# A minibinder against an Endozoicomonas tail protein

The binder covered a surface of the Endozoicomonas tail protein made of several β-strands and a neighboring helix near the N-terminus. One side offered hydrophobic side chains and exposed strand backbone, while the other was polar and rich in aspartate and glutamate. The target sequence used here may be a single domain of the protein.

Target sequence: MKLLQGLSAHLLGKSRLKRENFHALADKGELTLTGKHLGNGIELARFKYDGVIQIERYPGDAFEIMAQVMGWLSEHDTDREHLELAEPEINIDLNDRTTADIELVVEFDEPIQLIPDPEGSISAYGQQWRVDTVPIDIAEELDDMEGITDGGIG

Starting binder, 72 residues: DNDDYFSFYGPLEKMTKEQLYRALRIYLLQLKRLMKKFKENGGKMTEKEFEKFIHSAEMIVEILKVLEKKSQ

The binder laid its N-terminal loop along the hydrophobic side and set two helices over the strands. All structures and outcomes described here were computed, and none was checked by experiment. Each trial made one or more replacements in the binder, starting from the running best, and was judged against that design.

## The binder's N-terminal loop and adjoining helices

In trial 1, F6L+S7V improved predicted binding over the starting design. Binder Phe6 had rested against target Gln5, and Leu6 reached target Ala24 as well. Binder Val7 kept the contact that serine had made with target Leu25, and both Val7 and binder Tyr5 gained main-chain hydrogen bonds with target Ala24. Valine favors an extended backbone, so the loop may have paired more readily with the target strand, though neither replacement was tried alone. Both were carried forward.

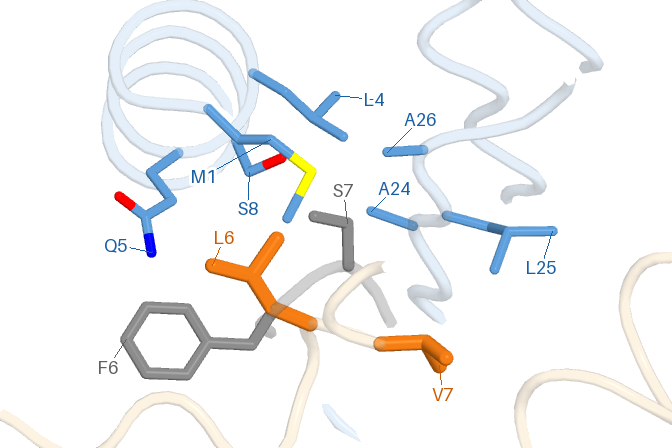
F6L+S7V is shown with the old side chains in gray, the new ones in orange and target residues, including Gln5, Ala24 and Leu25, in blue. Throughout, dashed lines are the polar contacts of just the one model drawn; some don't hold up in repeat predictions, and the text doesn't count them.

Trial 2, V7L, left predicted binding essentially unchanged. Binder Leu7 lay against target Leu4 and Gln5, giving up valine's contact with target Leu25 and its backbone hydrogen bond with target Ala24. The new packing may have roughly offset the loss. The running best kept Val7.

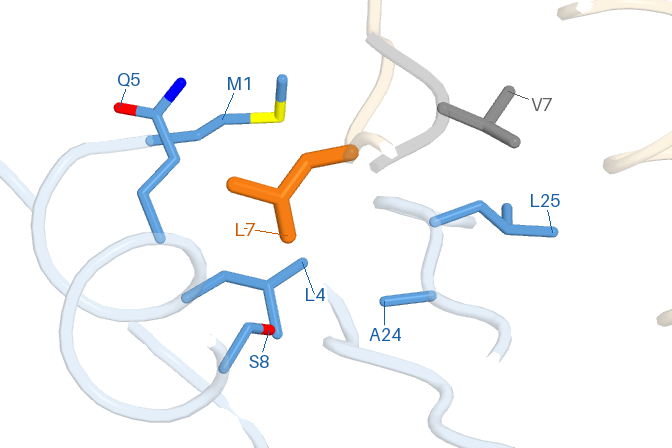
V7L is shown among target Leu4, Gln5, Ala24 and Leu25.

Y5Q+R33N, in trial 3, was computed to be unfavorable. Binder Tyr5 had nestled among target Ser8, Leu12, Arg19 and Phe22. Binder Arg33 had formed salt bridges with target Asp93 and Glu103 and a hydrogen bond with target Gln54. The variant could not be placed reliably on the target, so its contacts were unknown. Losing the aromatic ring, the positive charge or both could have been responsible.

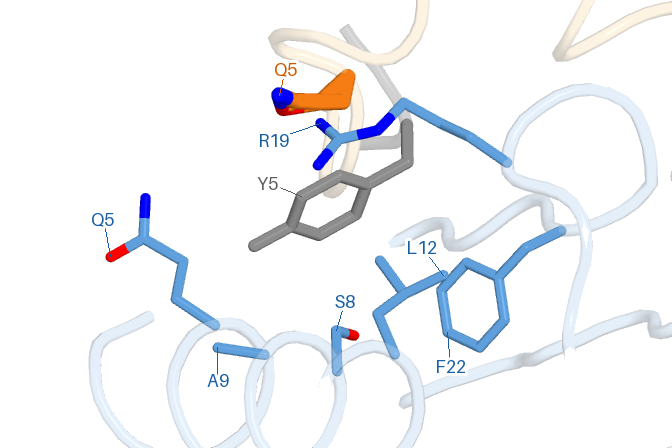
Y5Q, overlaid on the earlier design's position, is shown near target Ser8, Leu12, Arg19 and Phe22.

Trial 4 introduced D3E+I26L+Y27F+K48L, and predicted affinity fell. Binder Asp3 and Lys48 had only grazed the target. Binder Ile26, however, had sat against target His23, Ala24, Leu25 and Gln54, and binder Tyr27 had covered target Leu25 while hydrogen bonding to target Asp27. Leucine branches differently from isoleucine and phenylalanine lacks the hydroxyl, so even these conservative replacements could have disturbed the fit. No dependable structure of the complex emerged to show which mattered.

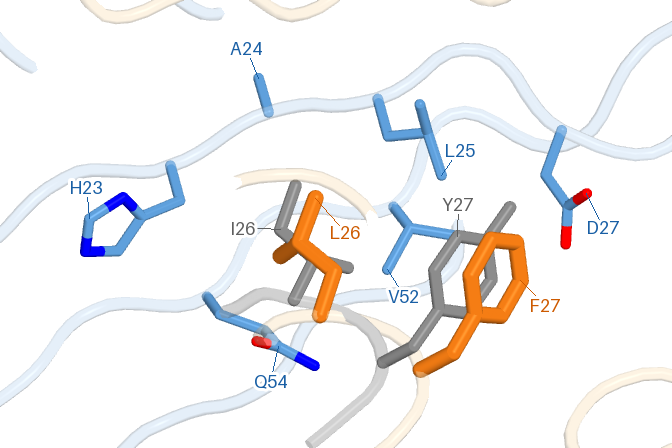
I26L+Y27F is shown against target His23, Ala24, Leu25, Asp27 and Gln54.

In trial 5, F8P was strongly favored by the calculation. Binder Phe8 had touched target Met1, whereas Pro8 made no lasting contact with the target. The gains appeared on either side of it: binder Leu6 now reached target Met1, and binder Tyr9 formed a hydrogen bond to the backbone of target Gly29. Proline restricts backbone rotation, and it probably held the loop in a shape that presented its neighbors well. Pro8 joined the running best.

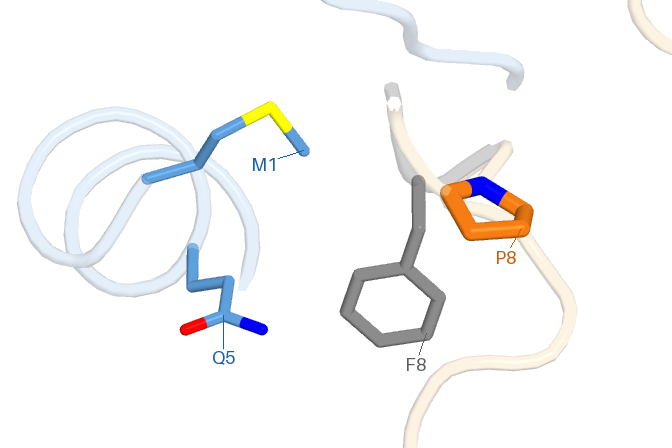
F8P is shown beside target Met1 and Gln5.

## Around the target strand from Phe22 to Asp27

Trial 6, Y9H+K36R, greatly reduced predicted binding. Binder Tyr9 had contacted target Met1, Ala26, Gly29 and Phe47. His9 no longer reached target Met1, and its hydrogen bond went to the backbone of target Ala26 instead of Gly29. Binder Arg36 preserved lysine's salt bridge with target Asp93, while binder Arg22 lost its hydrogen bond to target His23. The contacts pointed toward the smaller ring at position 9, although the trial did not isolate it.

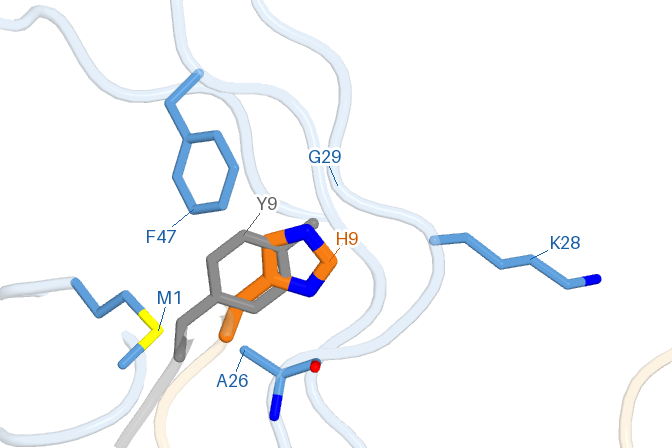
Y9H is shown with target Met1, Ala26, Gly29 and Phe47.

With L6R+Y27A in trial 7, predicted affinity fell sharply. Binder Leu6 had occupied a largely nonpolar patch formed by target Met1, Leu4, Gln5 and Ala24, a plausible poor match for a charged arginine. Alanine at binder position 27 could supply neither tyrosine's cover over target Leu25 nor its hydrogen bond to target Asp27. These explanations rested on the old contacts, since the variant's binding mode was uncertain.

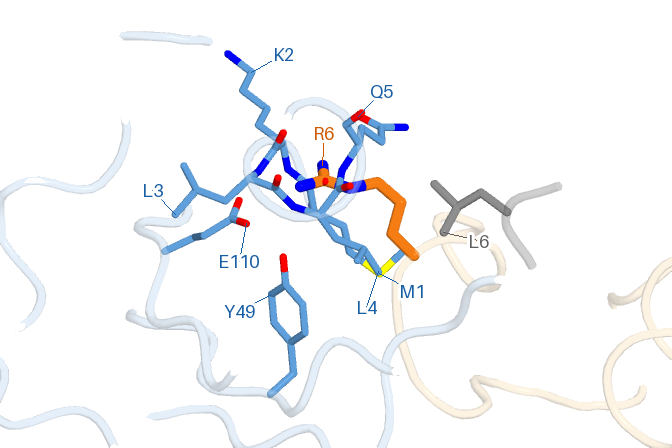
L6R, superimposed on the earlier design, is shown near target Met1, Leu4 and Gln5.

Trial 8 made the single replacement R22L, which was computed to be highly unfavorable. Binder Arg22 had lain against target His23 and hydrogen bonded to it. With leucine there, the binder shifted, and Leu22 met target His37 and Trp129 instead. Binder Leu6 and Tyr9 both lost target Met1, and binder Arg25 lost its packing against target His23. The long, polar arginine apparently helped keep the whole binder in register, a role that the new hydrophobic contact did not fill.

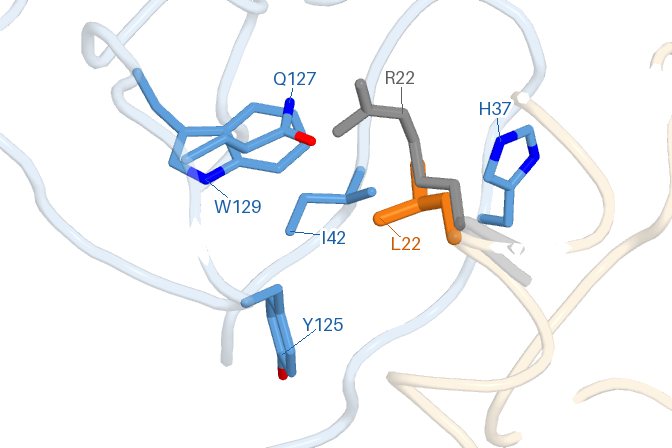
R22L is shown near target His37 and Trp129, with the old binder overlaid on the new position.

In trial 9, the calculation strongly disfavored L6M+Y27Q+Q30Y+R33F. Binder Gln30 had hydrogen bonded to target Glu103, and binder Arg33 had paired with target Asp93 and Glu103, so bulky aromatic rings replaced the partners of an acidic patch. The hydrophobic contacts of binder Leu6 and Tyr27 were put at risk as well. The variant had no well-defined position on the target, and the loss could not be assigned to any one replacement.

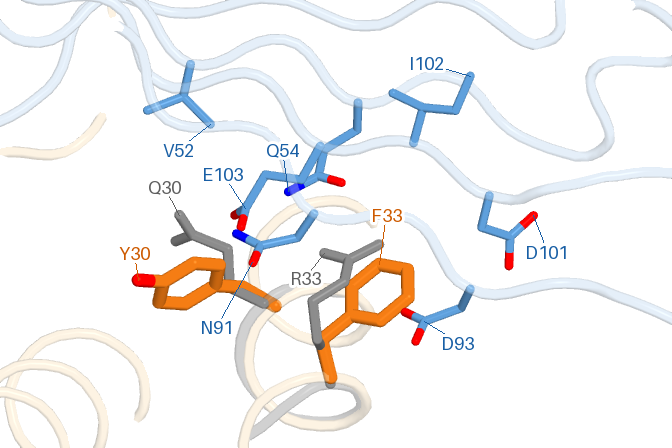
Q30Y+R33F, overlaid on the earlier design, is shown facing target Gln54, Asn91, Asp93 and Glu103.

Y5S+A23V, in trial 10, was expected to reduce affinity substantially. Binder Ser5 kept the backbone hydrogen bond with target Ala24 and still touched target Phe22, but tyrosine's contacts with target Ser8, Leu12 and Arg19 were gone. Binder Leu6 also lost target Met1. Binder Val23 settled against target Leu25, which alanine had only brushed, and binder Arg33 added packing against target Glu103. These gains did not compensate, suggesting that position 5 contributed through its ring as well as its backbone.

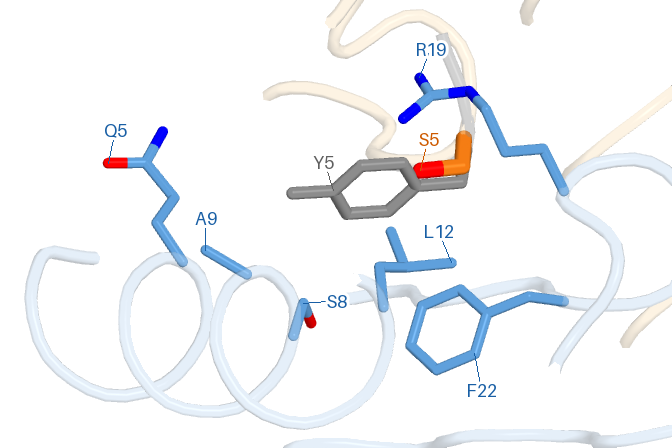
Y5S is shown among target Ser8, Leu12, Arg19 and Phe22.

Trial 11 combined Y27L+K36V, and predicted binding was much reduced. Leucine kept binder position 27 hydrophobic but could not reproduce tyrosine's hydrogen bond to target Asp27. Valine removed the charge with which binder Lys36 had engaged target Asp93. Both replacements thus took a partner from a target carboxylate, a possible cause that the poorly determined complex could not confirm.

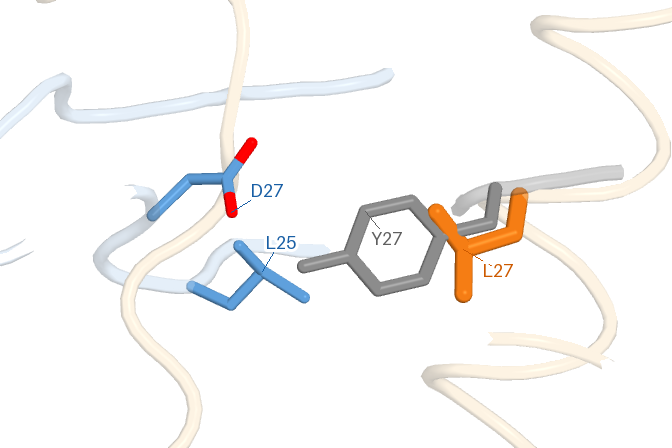
Y27L, superimposed on the earlier design, is shown beside target Leu25 and Asp27.

## The target's acidic face and its borders

In trial 12, V7L+A23Y+R25Y+R33N was computed to be very unfavorable. Binder Arg25 had formed a salt bridge with target Glu56, as binder Arg33 had with target Asp93 and Glu103, and both charges were removed. Tyrosine at binder position 23 also added considerable bulk near target Leu25. V7L had been neutral in an earlier background, so the helix replacements seemed likelier causes, but no trustworthy placement was obtained.

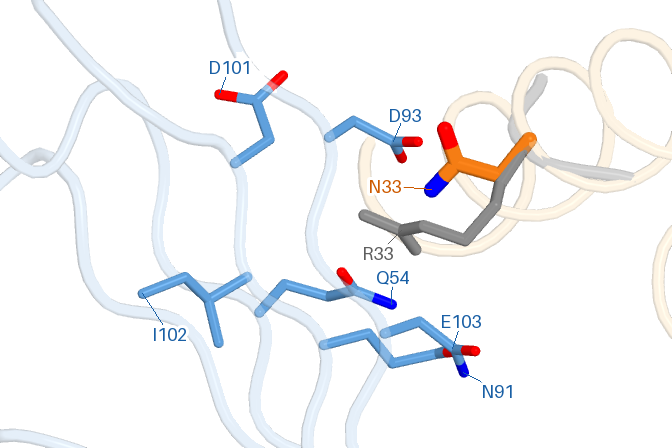
R33N, overlaid on the earlier design, is shown near target Asn91, Asp93 and Glu103.

Trial 13 tested L6N+R33Y, and predicted affinity fell steeply. Asparagine put a polar amide where binder Leu6 had met target Met1, Leu4 and Ala24. Tyrosine could donate a hydrogen bond but could not replace the salt bridges of binder Arg33. The new contacts could not be read with confidence, and either end of the interface might have suffered.

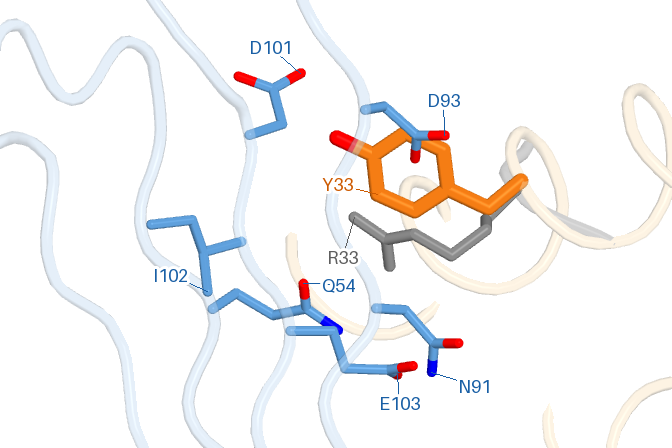
R33Y, set on the earlier design's position, is shown with target Gln54, Asp93 and Glu103.

Y5K+R25E was heavily disfavored by the calculation in trial 14. Lysine removed the ring of binder Tyr5 and introduced a positive charge at a site bordered by target Arg19. Glutamate reversed the charge of binder Arg25, the partner of target Glu56. Repulsion between like charges was plausible at both sites, although the variant did not settle into a reliable arrangement.

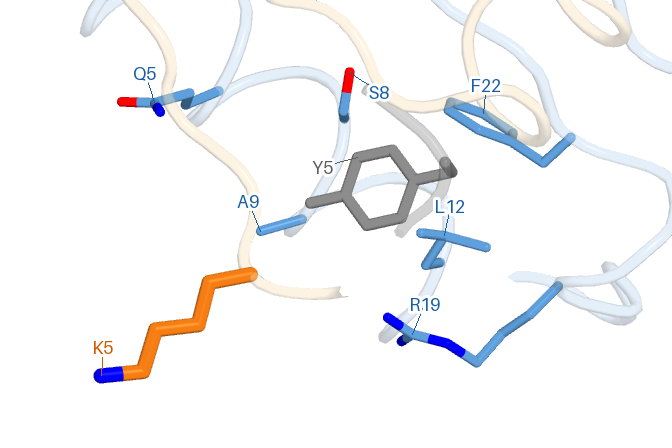
Y5K, superimposed on the earlier design, is shown near target Leu12, Arg19 and Phe22.

In trial 15, R33E alone greatly reduced predicted binding. Binder Arg33 had stretched across target Asn91 to pair with target Asp93 and Glu103. Glutamate would have faced those carboxylates with a like charge, and the binder's position became uncertain. This isolated position 33 as sensitive and agreed with the earlier losses that involved it, though a charge reversal may cost more than a neutral replacement.

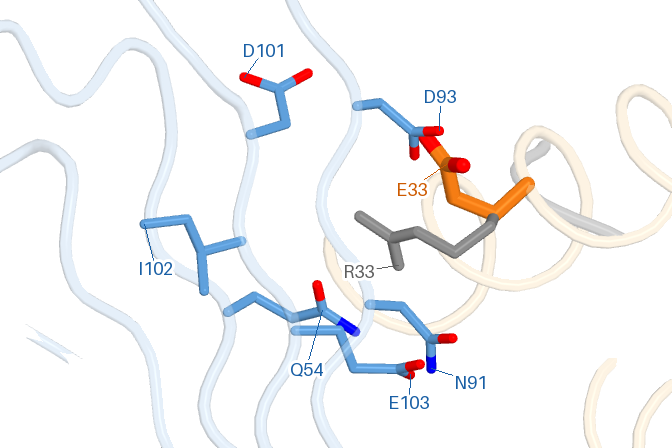
R33E, overlaid on the earlier design, is shown facing target Asn91, Asp93 and Glu103.

Trial 16, Y9S+K52S, was expected to reduce affinity. Binder Ser9 still touched target Ala26 and Phe47 but lost tyrosine's reach to target Met1 and Gly29. Binder Ser52 made no persistent contact, whereas lysine had bridged target Glu89 and Glu103. Binder Val7 gained a backbone hydrogen bond with target Ala26, and binder Lys48 gained a salt bridge with target Glu89, which may have cushioned the loss. The design from trial 5 remained the running best.

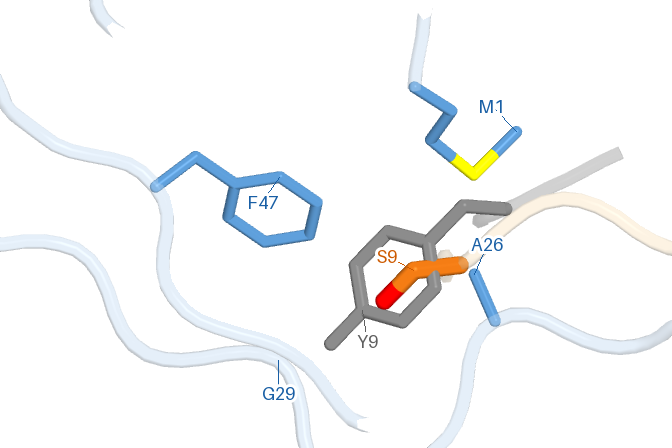
Y9S is shown with target Met1, Ala26, Gly29 and Phe47.

With Q30R+K52R in trial 17, predicted affinity rose. Where binder Gln30 had offered a hydrogen bond to target Glu103, Arg30 formed salt bridges with target Asp27 and Glu103. Binder Arg52 kept the bridge to target Glu89, released target Glu103 and leaned on target Val105. Elsewhere, binder Lys48 paired with target Glu89, and binder Asp3 hydrogen bonded to target Gln5. The added positive charge probably suited this acidic face, and the two replacements were carried forward together.

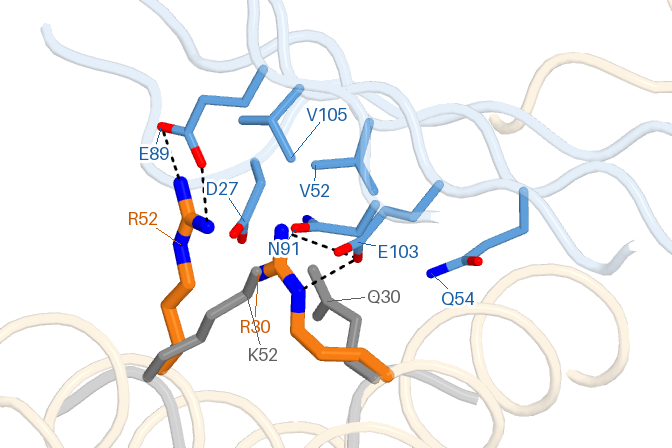
Q30R+K52R is shown over target Asp27, Glu89, Glu103 and Val105.

Trial 18 introduced D1Y+P8F+R22Y+R33Q, which was computed to be strongly unfavorable. Binder Tyr1 and Phe8 only skimmed the target. Binder positions 1 and 2 lost their backbone hydrogen bonds to target Arg19, and binder Asp3 and Leu6 lost target Gln5. Binder Tyr22 lay against target His23 and bonded to the backbone of target Ala24, in place of arginine's hydrogen bonds to target Phe22 and His23. Binder Gln33 kept neither the salt bridge with target Glu103 nor the hydrogen bond to target Gln54. Earlier single replacements had implicated positions 8, 22 and 33, so several losses may have combined.

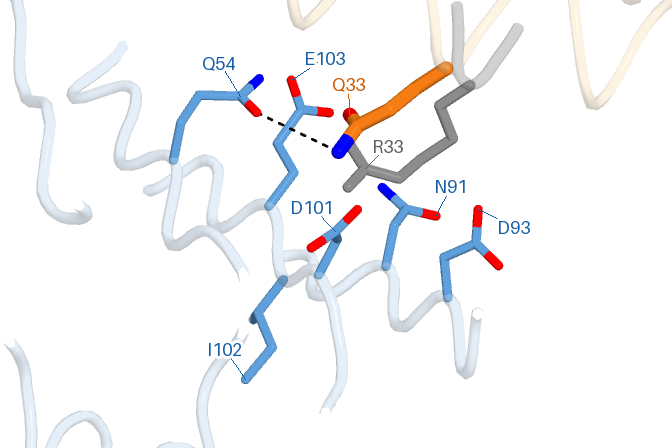
R33Q is shown near target Gln54, Asp101 and Glu103.

In trial 19, D3L+Y21E+L29N+M59K improved predicted binding. Binder Leu29 had rested against the polar target residues Gln54 and Glu56, and Asn29 hydrogen bonded to both. Binder Leu3 exchanged aspartate's hydrogen bond to target Gln5 for packing against it. Binder Arg25 gained a hydrogen bond to target His23, while binder Arg33 lost its bond to target Gln54. Binder positions 21 and 59 had no stable target contact before or after. The polar match at position 29 was a plausible explanation, but it was not isolated, and all four replacements were kept.

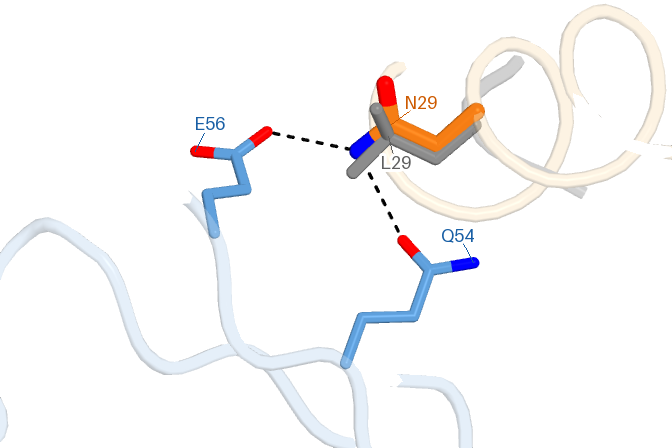
L29N is shown beside target Gln54 and Glu56.

## The interface as a whole

The design from trial 19 was the overall best. It carried D3L+F6L+S7V+F8P+Y21E+L29N+Q30R+K52R+M59K, its interface was modelled with confidence, and its predicted binding was greatly improved over the start.

Final binder: DNLDYLVPYGPLEKMTKEQLERALRIYLNRLKRLMKKFKENGGKMTEKEFERFIHSAEKIVEILKVLEKKSQ

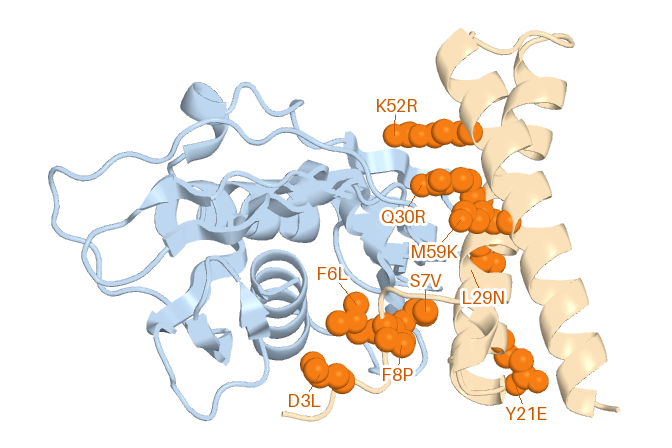
The whole final complex is shown with the target in pale blue, the binder in pale orange and the side chains that differ from the start as orange spheres.

On the target's hydrophobic side, the predictions favored a binder loop that paired its backbone with target Ala24 and presented tyrosines at positions 5 and 9, with leucine at 6. Valine and leucine served about equally at 7. Proline at 8 gave the clearest single gain, apparently by shaping the loop. Over the central strand, the favored binder kept Arg22 against target His23, and Ile26 and Tyr27 over target Leu25, with the tyrosine hydrogen bonded to target Asp27.

On the acidic face, the predictions favored long, positively charged side chains: arginine at binder positions 25, 30, 33 and 52, supported by lysine at 36 and 48, with a hydrogen-bonding asparagine at 29. They disfavored variants that shrank the loop tyrosines, made position 6 polar, replaced binder Tyr27 or took partners away from the target's carboxylates, although that evidence came mostly from combined replacements. The most direct warnings were against leucine in place of binder Arg22 and a negative charge in place of binder Arg33.